# Shaping a minibinder against UPF0250 protein CL799_03335

A methionine sits on the last strand of UPF0250 protein CL799_03335, a small protein from Gammaproteobacteria. It lies in a site built from several strands, a polar loop and part of a helix, which was the target for a 93-residue minibinder. All structures and binding effects described here came from computation, and none was measured.

Target sequence: MNKESLLEYPTEFPIKALGRKHPDFREHVLKVIAIHAQFDNENDVREQISSNGNFISVTVTFMAENQEQVDSIYQSLHEHELVLMVF

Starting binder: GKLITELRDVDSEEDLKKLKGSLAAVTLKDGTFLVRPFKDVTDDELTLDPDAGDPSATIPLKDIREAVFAVEYRDEDGRDVIIYALFRWRPPQ

This is the structural model for those sequences.
């Protein structure tokens, strides 16, 4: 991802996955990110429901060690069928 | 096909107009979060098409904290590609 190429690592990095509202969306997003990064499920995760209730976003903030890690997370999230956007 | 993604900054009305029809995830300064197809932009407003029973919306650009547009297309090799365009409103200097 081009926005990450000039970051100085290690760095705190928020990543957001957007999908249609689904009861398991949070769990699926967290499982994917946990393959590549460590974070606190209670303190490092934020959810937001769209104003009409049809979409959910999950933001995970983790300590990113390098660009390859971040790129791997983006790719893995995009491959998930429930994920519409990753930013 | 493989998914190829890229995130690009967009900071002009002219470039935003090229993104019409794309799905937009819009976060307002007051925390409001909207997801709609992008319809059009003017000097001072962003308009969004209705989606699944949700009405159209007109949003002053100055109220936007950020908007992300997902542009999907198929490349010449048959791969699915998503390009994300990021817009953040800034006051005039």
């Amino acid at each position: 991802m081009n926005k990450e190429s000039l970051l100085e690592y290690p760095t705190e990095f928020p990543i957001k996955a957007l999908g249609r509202k689904h009861p398991d969306f949070r769990e699926h997003v967290l499982k994917v990110i946990a393959i590549h990064a460590q974070f606190d499920n209670e303190n490092d995760v934020r959810e937001q429901i769209s104003s009409n209730g049809n979409f959910i976003s999950v933001t995970v903030t983790f300590m990113a060690e390098n660009q390859e890690q971040v790129d791997s997370i983006y790719q893995s999230l995009h491959e998930h069928e429930l994920v519409l956007m990753v930013f | 096909g493989k998914l190829i993604t890229e995130l690009r900054d967009v900071d002009s009305e002219e470039d935003l107009k090229k993104l019409k029809g794309s799905l937009a995830a819009v976060t307002l300064k007051d925390g409001t979060f909207l997801v709609r197809p992008f319809k059009d932009v003017t000097d001072d407003e962003l308009t969004l098409d209705p989606d699944a029973g949700d009405p159209s919306a007109t949003i002053p650009l100055k109220d936007i904290r950020e908007a992300v547009f997902a542009v999907e297309y198929r490349d010449e090799d048959g791969r699915d590609v998503i390009i994300y365009a990021l817009f953040r409103w800034r006051p005039p200097q």

In the starting model, binder Leu23, Ala25, Val68 and Ala70 gathered around that methionine, target Met85. Binder Phe33 and Val35 covered target Leu18, while binder Asp54 met the loop at target Asn52 and Asn54. Binder Leu3, Thr5, Ile82 and Tyr84 rested against the helix at target His78.

Every change was made in the binder. Each variant was built on the best design so far, called the template, and compared with it. The template was replaced only when a variant ranked better.

## Glu6 to Gln, Asp51 to Thr, Ala70 to Met

With Gln6, Thr51 and Met70, the variant ranked worse than the template. The two loop positions had only grazed the target. On the sixth strand, Met70 lay against target Met85 as alanine had, but the binder shifted, and Val68 and Tyr84 lost that methionine. The longer side chain may have displaced its neighbours, although it was not tested alone.

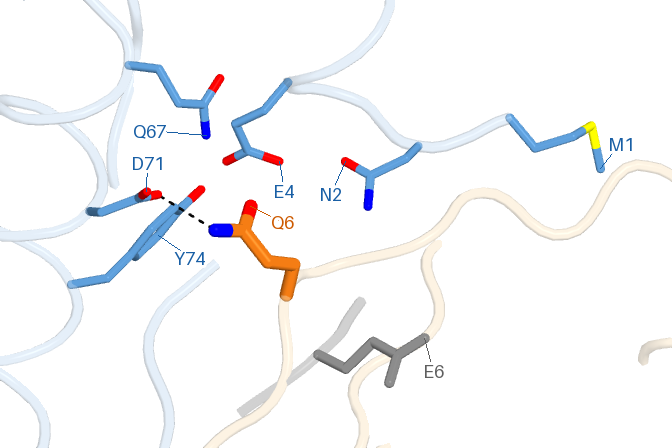
Glu6 to Gln near target Met1, Asn2 and Asp71, with the old side chain gray, the new one orange and target residues blue. Here and below, any dashes link polar atoms that lie close in one sampled model; the text follows the consensus of the predictions, so the two can differ.

## Phe33 to Leu, Pro37 to Glu, Asp51 to Asn

Introducing Leu33, Glu37 and Asn51 was predicted to destabilize the complex. On the third strand, Leu33 kept the backbone hydrogen bond with target Ser51 but no longer reached target Leu18 or Ser57, suggesting that it was too small to replace the ring. Glu37 and Asn51 offered little contact. The binder also moved, breaking the hydrogen bonds from Asp54 to the target loop.

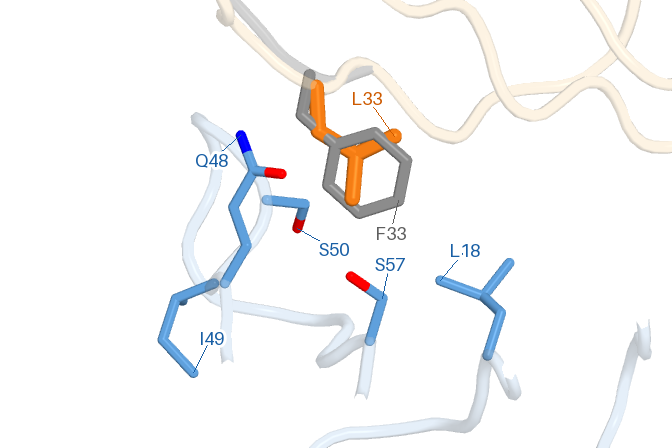
Phe33 to Leu beside target Leu18, Gln48, Ser50 and Ser57.

## Leu23 to Trp, Phe33 to Trp, Ile82 to Val

The variant carrying Trp23, Trp33 and Val82 was expected to be a weaker binder. Both tryptophans spread further: Trp23 added target Phe55 and Leu84, and Trp33 added target Ile49, Phe55 and Ile56. However, the shorter Val82 scarcely reached target His78, Tyr84 lost its hydrogen bond there, and Val68 and Tyr84 left target Met85. Wider coverage in one place apparently failed to repay losses elsewhere.

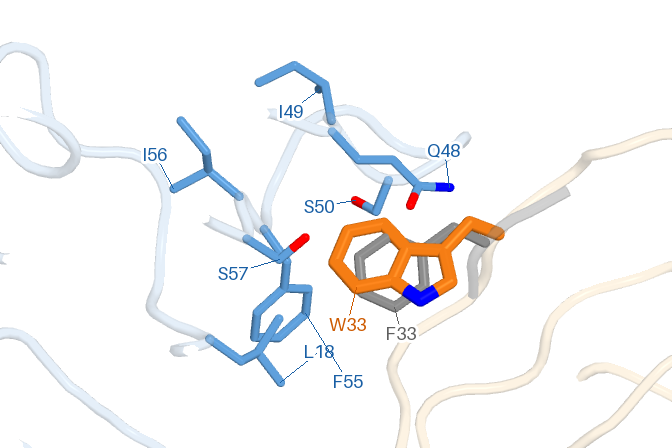
Phe33 to Trp among target Leu18, Gln48, Ile49, Phe55 and Ser57.

## Gly31 to Lys, Phe33 to Ser, Tyr84 to Thr

Lys31, Ser33 and Thr84 together ranked far worse. No reliable complex emerged, so only the old contacts offered clues. The backbone of Gly31 had hydrogen-bonded to target Gln48, Phe33 had covered target Leu18, and Tyr84 had bridged target His78, Met85 and Val86. Replacing both rings with small polar groups probably removed much of the packing.

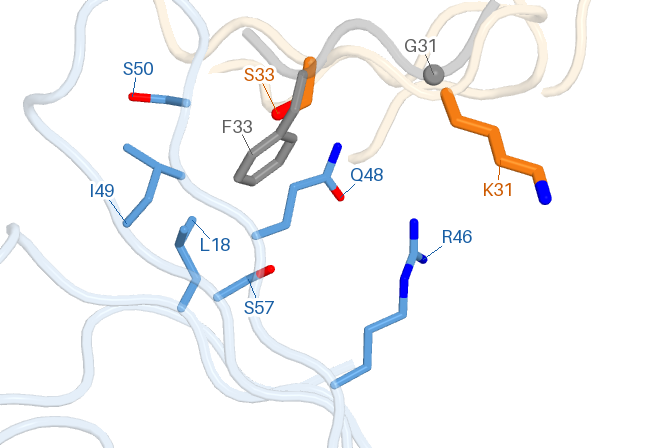
Phe33 to Ser and Gly31 to Lys, overlaid on the template's pose near target Leu18, Arg46 and Gln48.

## Phe33 to Tyr, Leu34 to Ile, Phe69 to His

The combination of Tyr33, Ile34 and His69 was predicted to destabilize the complex. The new hydroxyl allowed a hydrogen bond to target Ser57, but the ring lost target Leu18, perhaps a poor exchange of nonpolar burial for a polar contact. Positions 34 and 69 remained marginal. Despite some new packing elsewhere, Val68 and Tyr84 slipped off target Met85.

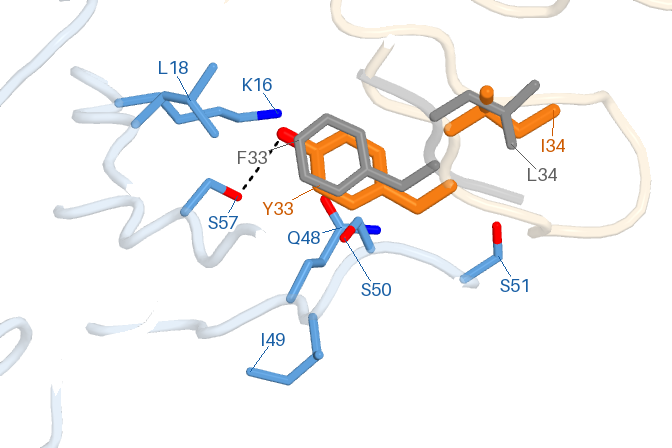
Phe33 to Tyr and Leu34 to Ile near target Leu18, Ser51 and Ser57.

## Leu3 to Met, Phe33 to Asp

With Met3 and Asp33, the design was expected to be a much weaker binder, and its placement was uncertain. Leu3, on the first strand, had leaned on target His78. Methionine preserved its nonpolar character, making Asp33 the likelier cause, since a carboxylate is costly to bury against a residue such as target Leu18.

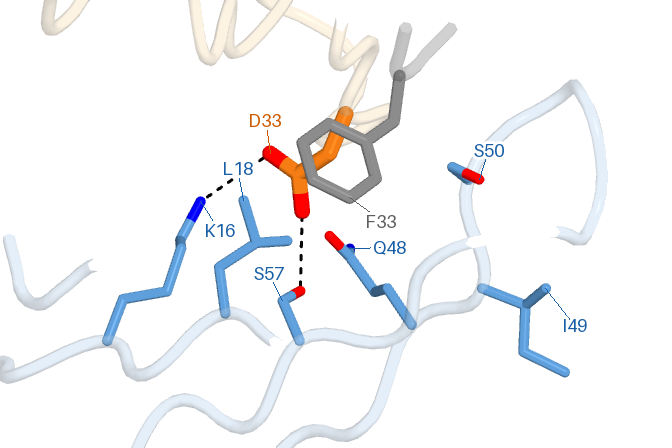
Phe33 to Asp near target Lys16, Leu18 and Ser57.

## Phe33 to Gln, Asp51 to Glu, Ala52 to Gly

The variant with Gln33, Glu51 and Gly52 ranked far below the template and found no dependable position on the target. Binder Asp51 and Ala52 had merely brushed target Phe55 and Asn54. Exchanging the broad ring at 33 for a flexible amide probably mattered more, though glycine could also have loosened the binder's loop.

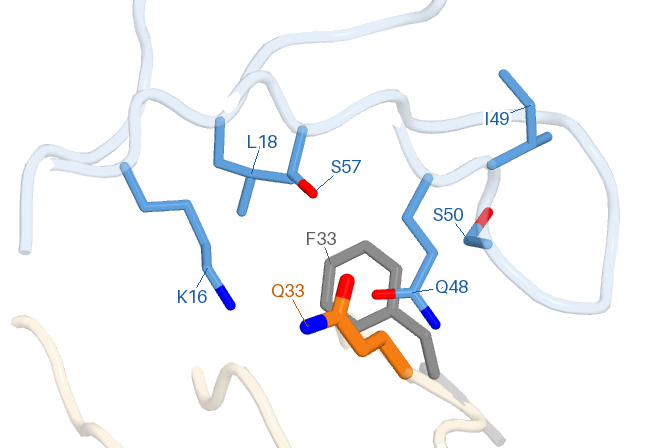
Phe33 to Gln, overlaid on the template's pose beside target Leu18, Gln48 and Ser57.

## Glu6 to Asp, Asp54 to Asn

Asp6 and Asn54 in the binder were predicted to destabilize the complex greatly, leaving no trustworthy arrangement. Glu6 had hardly met the target, whereas Asp54 had hydrogen-bonded to target Asn52 and Asn54. A carboxylate accepts bonds from amides through both oxygens, and asparagine replaces one with a donor. That may have spoiled the match, but the size of the effect remained unexplained.

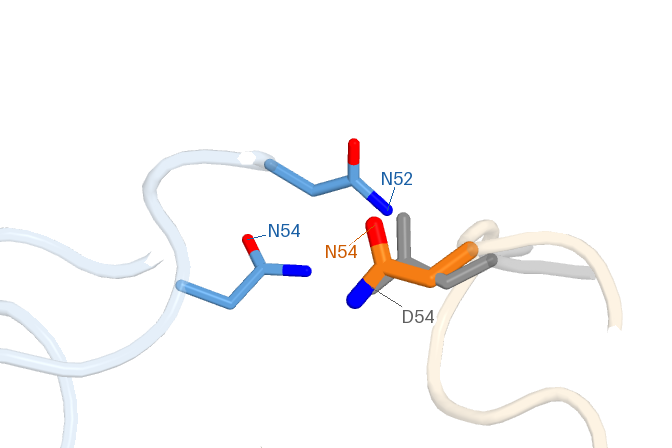
Binder Asp54 to Asn facing target Asn52 and Asn54.

## Glu6 to Ile, Leu7 to Ile

Placing isoleucine at both loop positions 6 and 7 left the ranking about the same. Position 7 gave up target Lys3, and the binder shifted so that the backbones of Gly1 and Leu3 hydrogen-bonded to target Gln75. Tyr84 meanwhile lost its bond to target His78 and its contact with target Met85. Gains and losses seemed to cancel, and the template was retained.

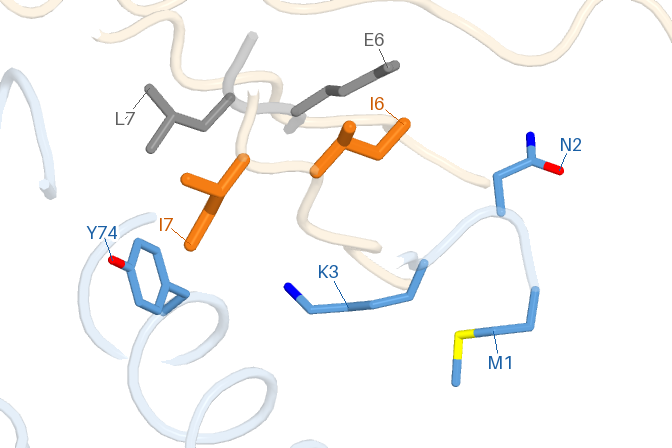
Leu7 to Ile and Glu6 to Ile near target Asn2, Lys3 and Tyr74.

## Phe33 to Thr, Val35 to Ala, Tyr84 to Arg

A much weaker binder was expected from Thr33, Ala35 and Arg84, and the model settled on no convincing complex. Phe33 and Val35 had shared target Leu18, with the valine also meeting target Phe55. Shrinking both probably uncovered this nonpolar patch, while arginine brought a charge to where Tyr84 had lain against target Met85 and Val86.

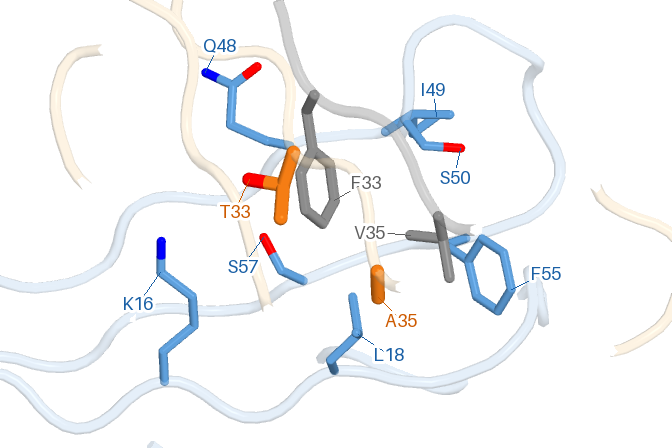
Phe33 to Thr and Val35 to Ala beside target Leu18 and Phe55.

## Thr5 to Pro, Leu7 to Ile, Tyr84 to Phe

Pro5, Ile7 and Phe84 gave a variant that ranked worse. Pro5 kept contact with target His78, and Ile7 left target Lys3. On the seventh strand, Phe84 lacked the hydroxyl for hydrogen bonding to target His78 or the backbone of target Val86. In the shifted complex it only skimmed target Leu84, suggesting that the hydroxyl had helped to seat the ring.

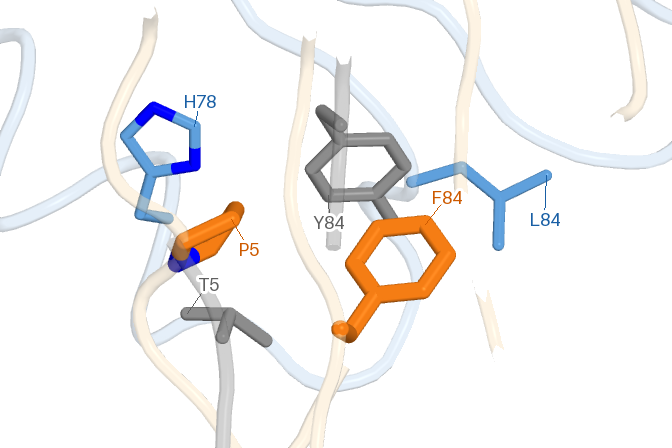
Tyr84 to Phe and Thr5 to Pro near target His78 and Leu84, with the old binder overlaid on the new pose.

## Glu6 to Lys, Asp54 to Glu

The pair Lys6 and Glu54 was predicted to destabilize the complex. Lys6 made no lasting contact. Glu54 still touched target Asn52 but hydrogen-bonded to neither loop asparagine, and Tyr84 lost its hydrogen bonds too. Because the charge at 54 was preserved, the shorter reach of aspartate may have been important.

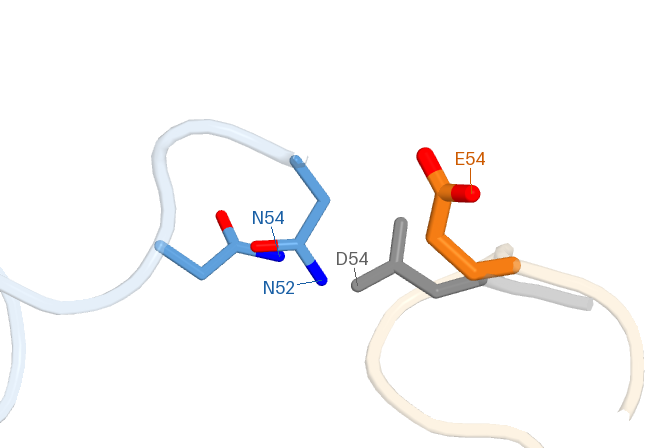
Binder Asp54 to Glu beside target Asn52 and Asn54.

## Phe33 to Tyr, Leu34 to Tyr, Asp54 to Tyr

Tyrosines at 33, 34 and 54 ranked far worse, with no credible placement of the binder. Tyr33 had appeared earlier in a variant that still docked, which pointed toward the other two changes. Tyr34 added bulk near target Ser51, and Tyr54 put a large ring where a compact carboxylate had met the loop asparagines.

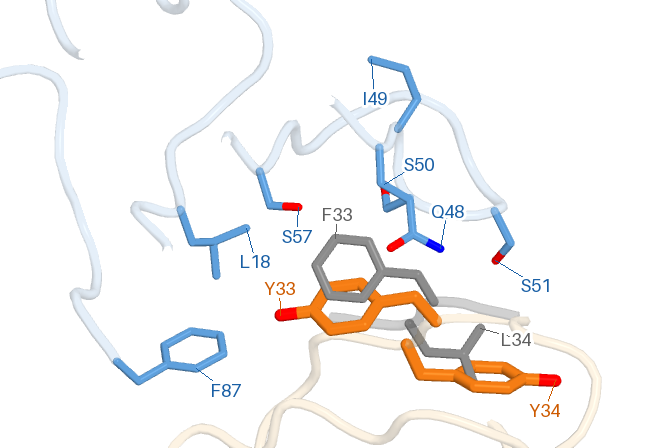
Phe33 to Tyr and Leu34 to Tyr, overlaid on the template's pose near target Leu18, Ser50 and Ser51.

## Ala25 to Met, Phe33 to Ile

Met25 with Ile33 was expected to bind much more weakly, and its contacts could not be read with confidence. Ala25, on the second strand, had touched target Met85. Isoleucine, though nonpolar, branches near the backbone and may have failed to span target Leu18 and Ser57 as the ring did. This variant could not separate the two changes.

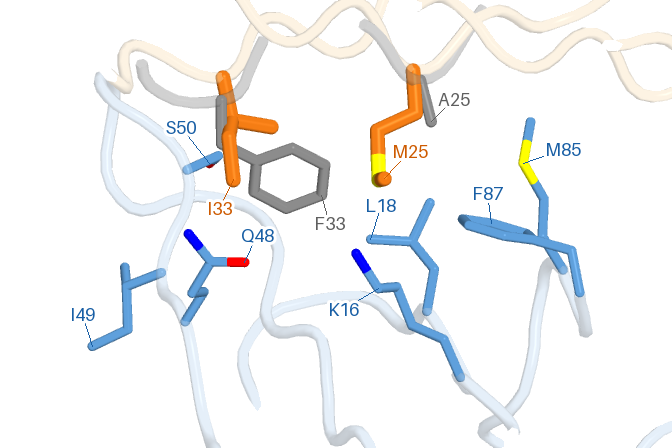
Phe33 to Ile and Ala25 to Met near target Leu18, Met85 and Phe87.

## Leu23 to Ile, Leu34 to Ile, Arg36 to Phe

Ile23, Ile34 and Phe36 were predicted to destabilize the complex severely, and no firm pose was found. Only Leu23 had made a substantial contact, with target Met85; Leu34 and Arg36 had skirted target Ser51 and Asn52. Phenylalanine may have suited that polar loop poorly, but such light contacts did not account for so large a loss.

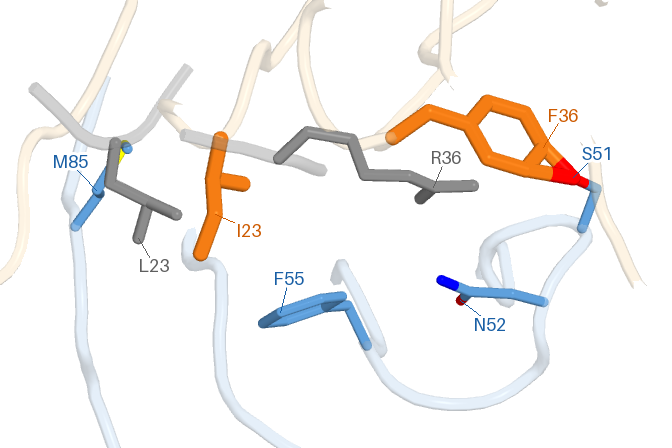
Leu23 to Ile and Arg36 to Phe near target Asn52, Phe55 and Met85.

## Leu3 to Phe, Thr5 to Arg, Ala70 to Lys

With Phe3, Arg5 and Lys70, the variant ranked far better and became the template. Leu3 and Thr5 had both rested on target His78. Phe3 now also covered target Tyr74 and Gln75, with a backbone hydrogen bond to the latter, while Arg5 lay against and hydrogen-bonded to target Tyr74. The ring probably suited this partly aromatic face of the helix.

Lys70 kept the contact with target Met85 and added a hydrogen bond to the backbone of target Leu84. Lysine has a nonpolar stem and a donor at its tip, which the earlier Met70 lacked. No single change could be credited, but together they outweighed the loss of the bond from Tyr84 to target His78.

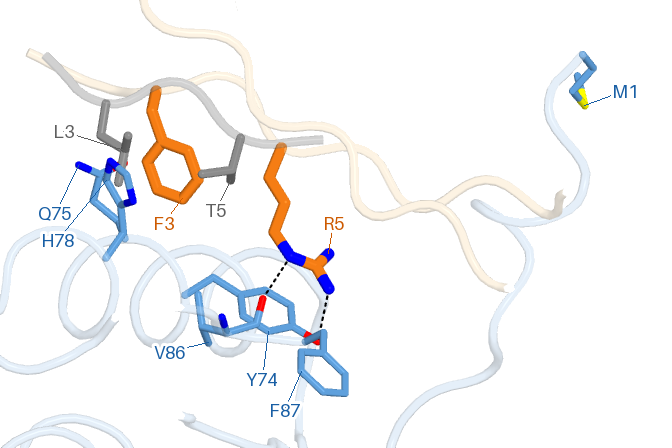
Thr5 to Arg and Leu3 to Phe beside target Tyr74, Gln75 and His78.

## Leu34 to Phe, Glu66 to Leu, Tyr84 to Phe

Adding Phe34, Leu66 and Phe84 to the new template was expected to give a weaker binder. Positions 34 and 66 still had little or no contact. Phe84 stayed on target Met85 and Val86 but lost target Phe87 and the hydrogen bond to the Val86 backbone, again suggesting a use for the hydroxyl. Val68 left target Met85, and a new salt bridge from binder Asp9 to target Lys3 did not compensate.

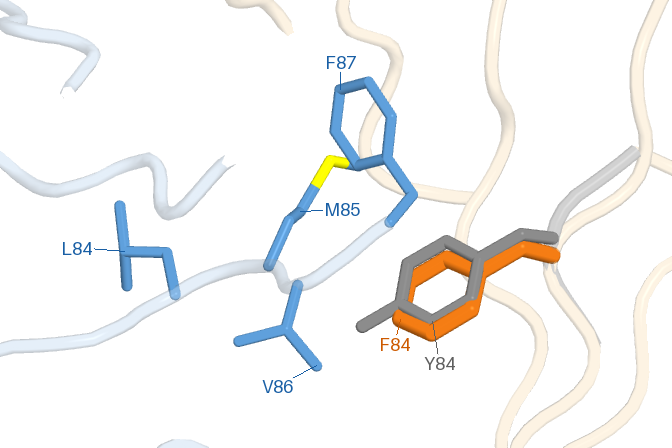
Tyr84 to Phe beside target Met85, Val86 and Phe87.

## Arg5 to Asn, Ala25 to Met

Asn5 and Met25 were predicted to stabilize the complex, and both were kept. Asn5 stayed against target Tyr74 without arginine's hydrogen bond. Where alanine had touched only target Met85, Met25 also reached target Lys16, Leu18 and Phe87, probably filling space between the two nonpolar patches. This suggested that Ile33 had been the trouble in its earlier pairing.

Binder Arg36 gained a hydrogen bond to target Asn52, and binder Leu86 met target Met85. In exchange, Val68 left that methionine and Tyr84 released target Val86.

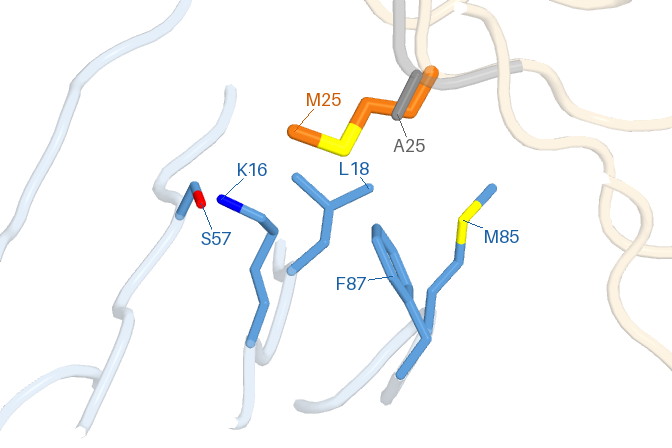
Ala25 to Met among target Lys16, Leu18, Met85 and Phe87.

## What the predictions favor at this site

The best design carried Phe3, Asn5, Met25 and Lys70. It ranked far better than the start, and its interface was modelled with confidence.

Final binder: GKFINELRDVDSEEDLKKLKGSLAMVTLKDGTFLVRPFKDVTDDELTLDPDAGDPSATIPLKDIREAVFKVEYRDEDGRDVIIYALFRWRPPQ

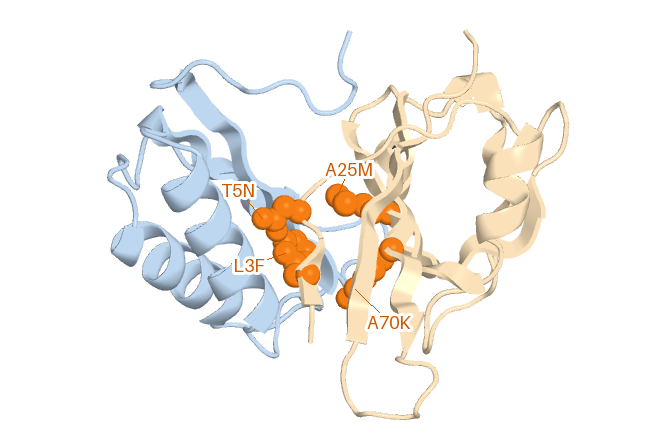
The final complex, with the target pale blue, the binder pale orange and side chains that differ from the start as orange spheres.

The predictions favored continuous nonpolar cover across target Leu18, Phe55, Met85 and Phe87, supplied by binder Leu23, Met25, Phe33, Val35, Val68 and Leu86. Phe33 appeared central, packing with its ring and pairing its backbone with target Ser51. Every variant that replaced it ranked worse, though always with other changes present.

Along the helix, the favored binder offered aromatic rings: Phe3 against target Tyr74 and His78, and Tyr84, which in the final model again hydrogen-bonded to His78. At the edges, it used well-placed polar groups. Lys70 reached the backbone of target Leu84, Arg36 and Asp54 met the loop asparagines, and Asp51 formed a salt bridge with target Arg20.

The predictions argued against small, branched or polar residues at binder position 33, against replacing Asp54 even with close relatives, and against removing the Tyr84 hydroxyl. Added bulk was favored where it filled open space, as Met25 appeared to do, and was best avoided where it came at the cost of packing on target Leu18 or His78.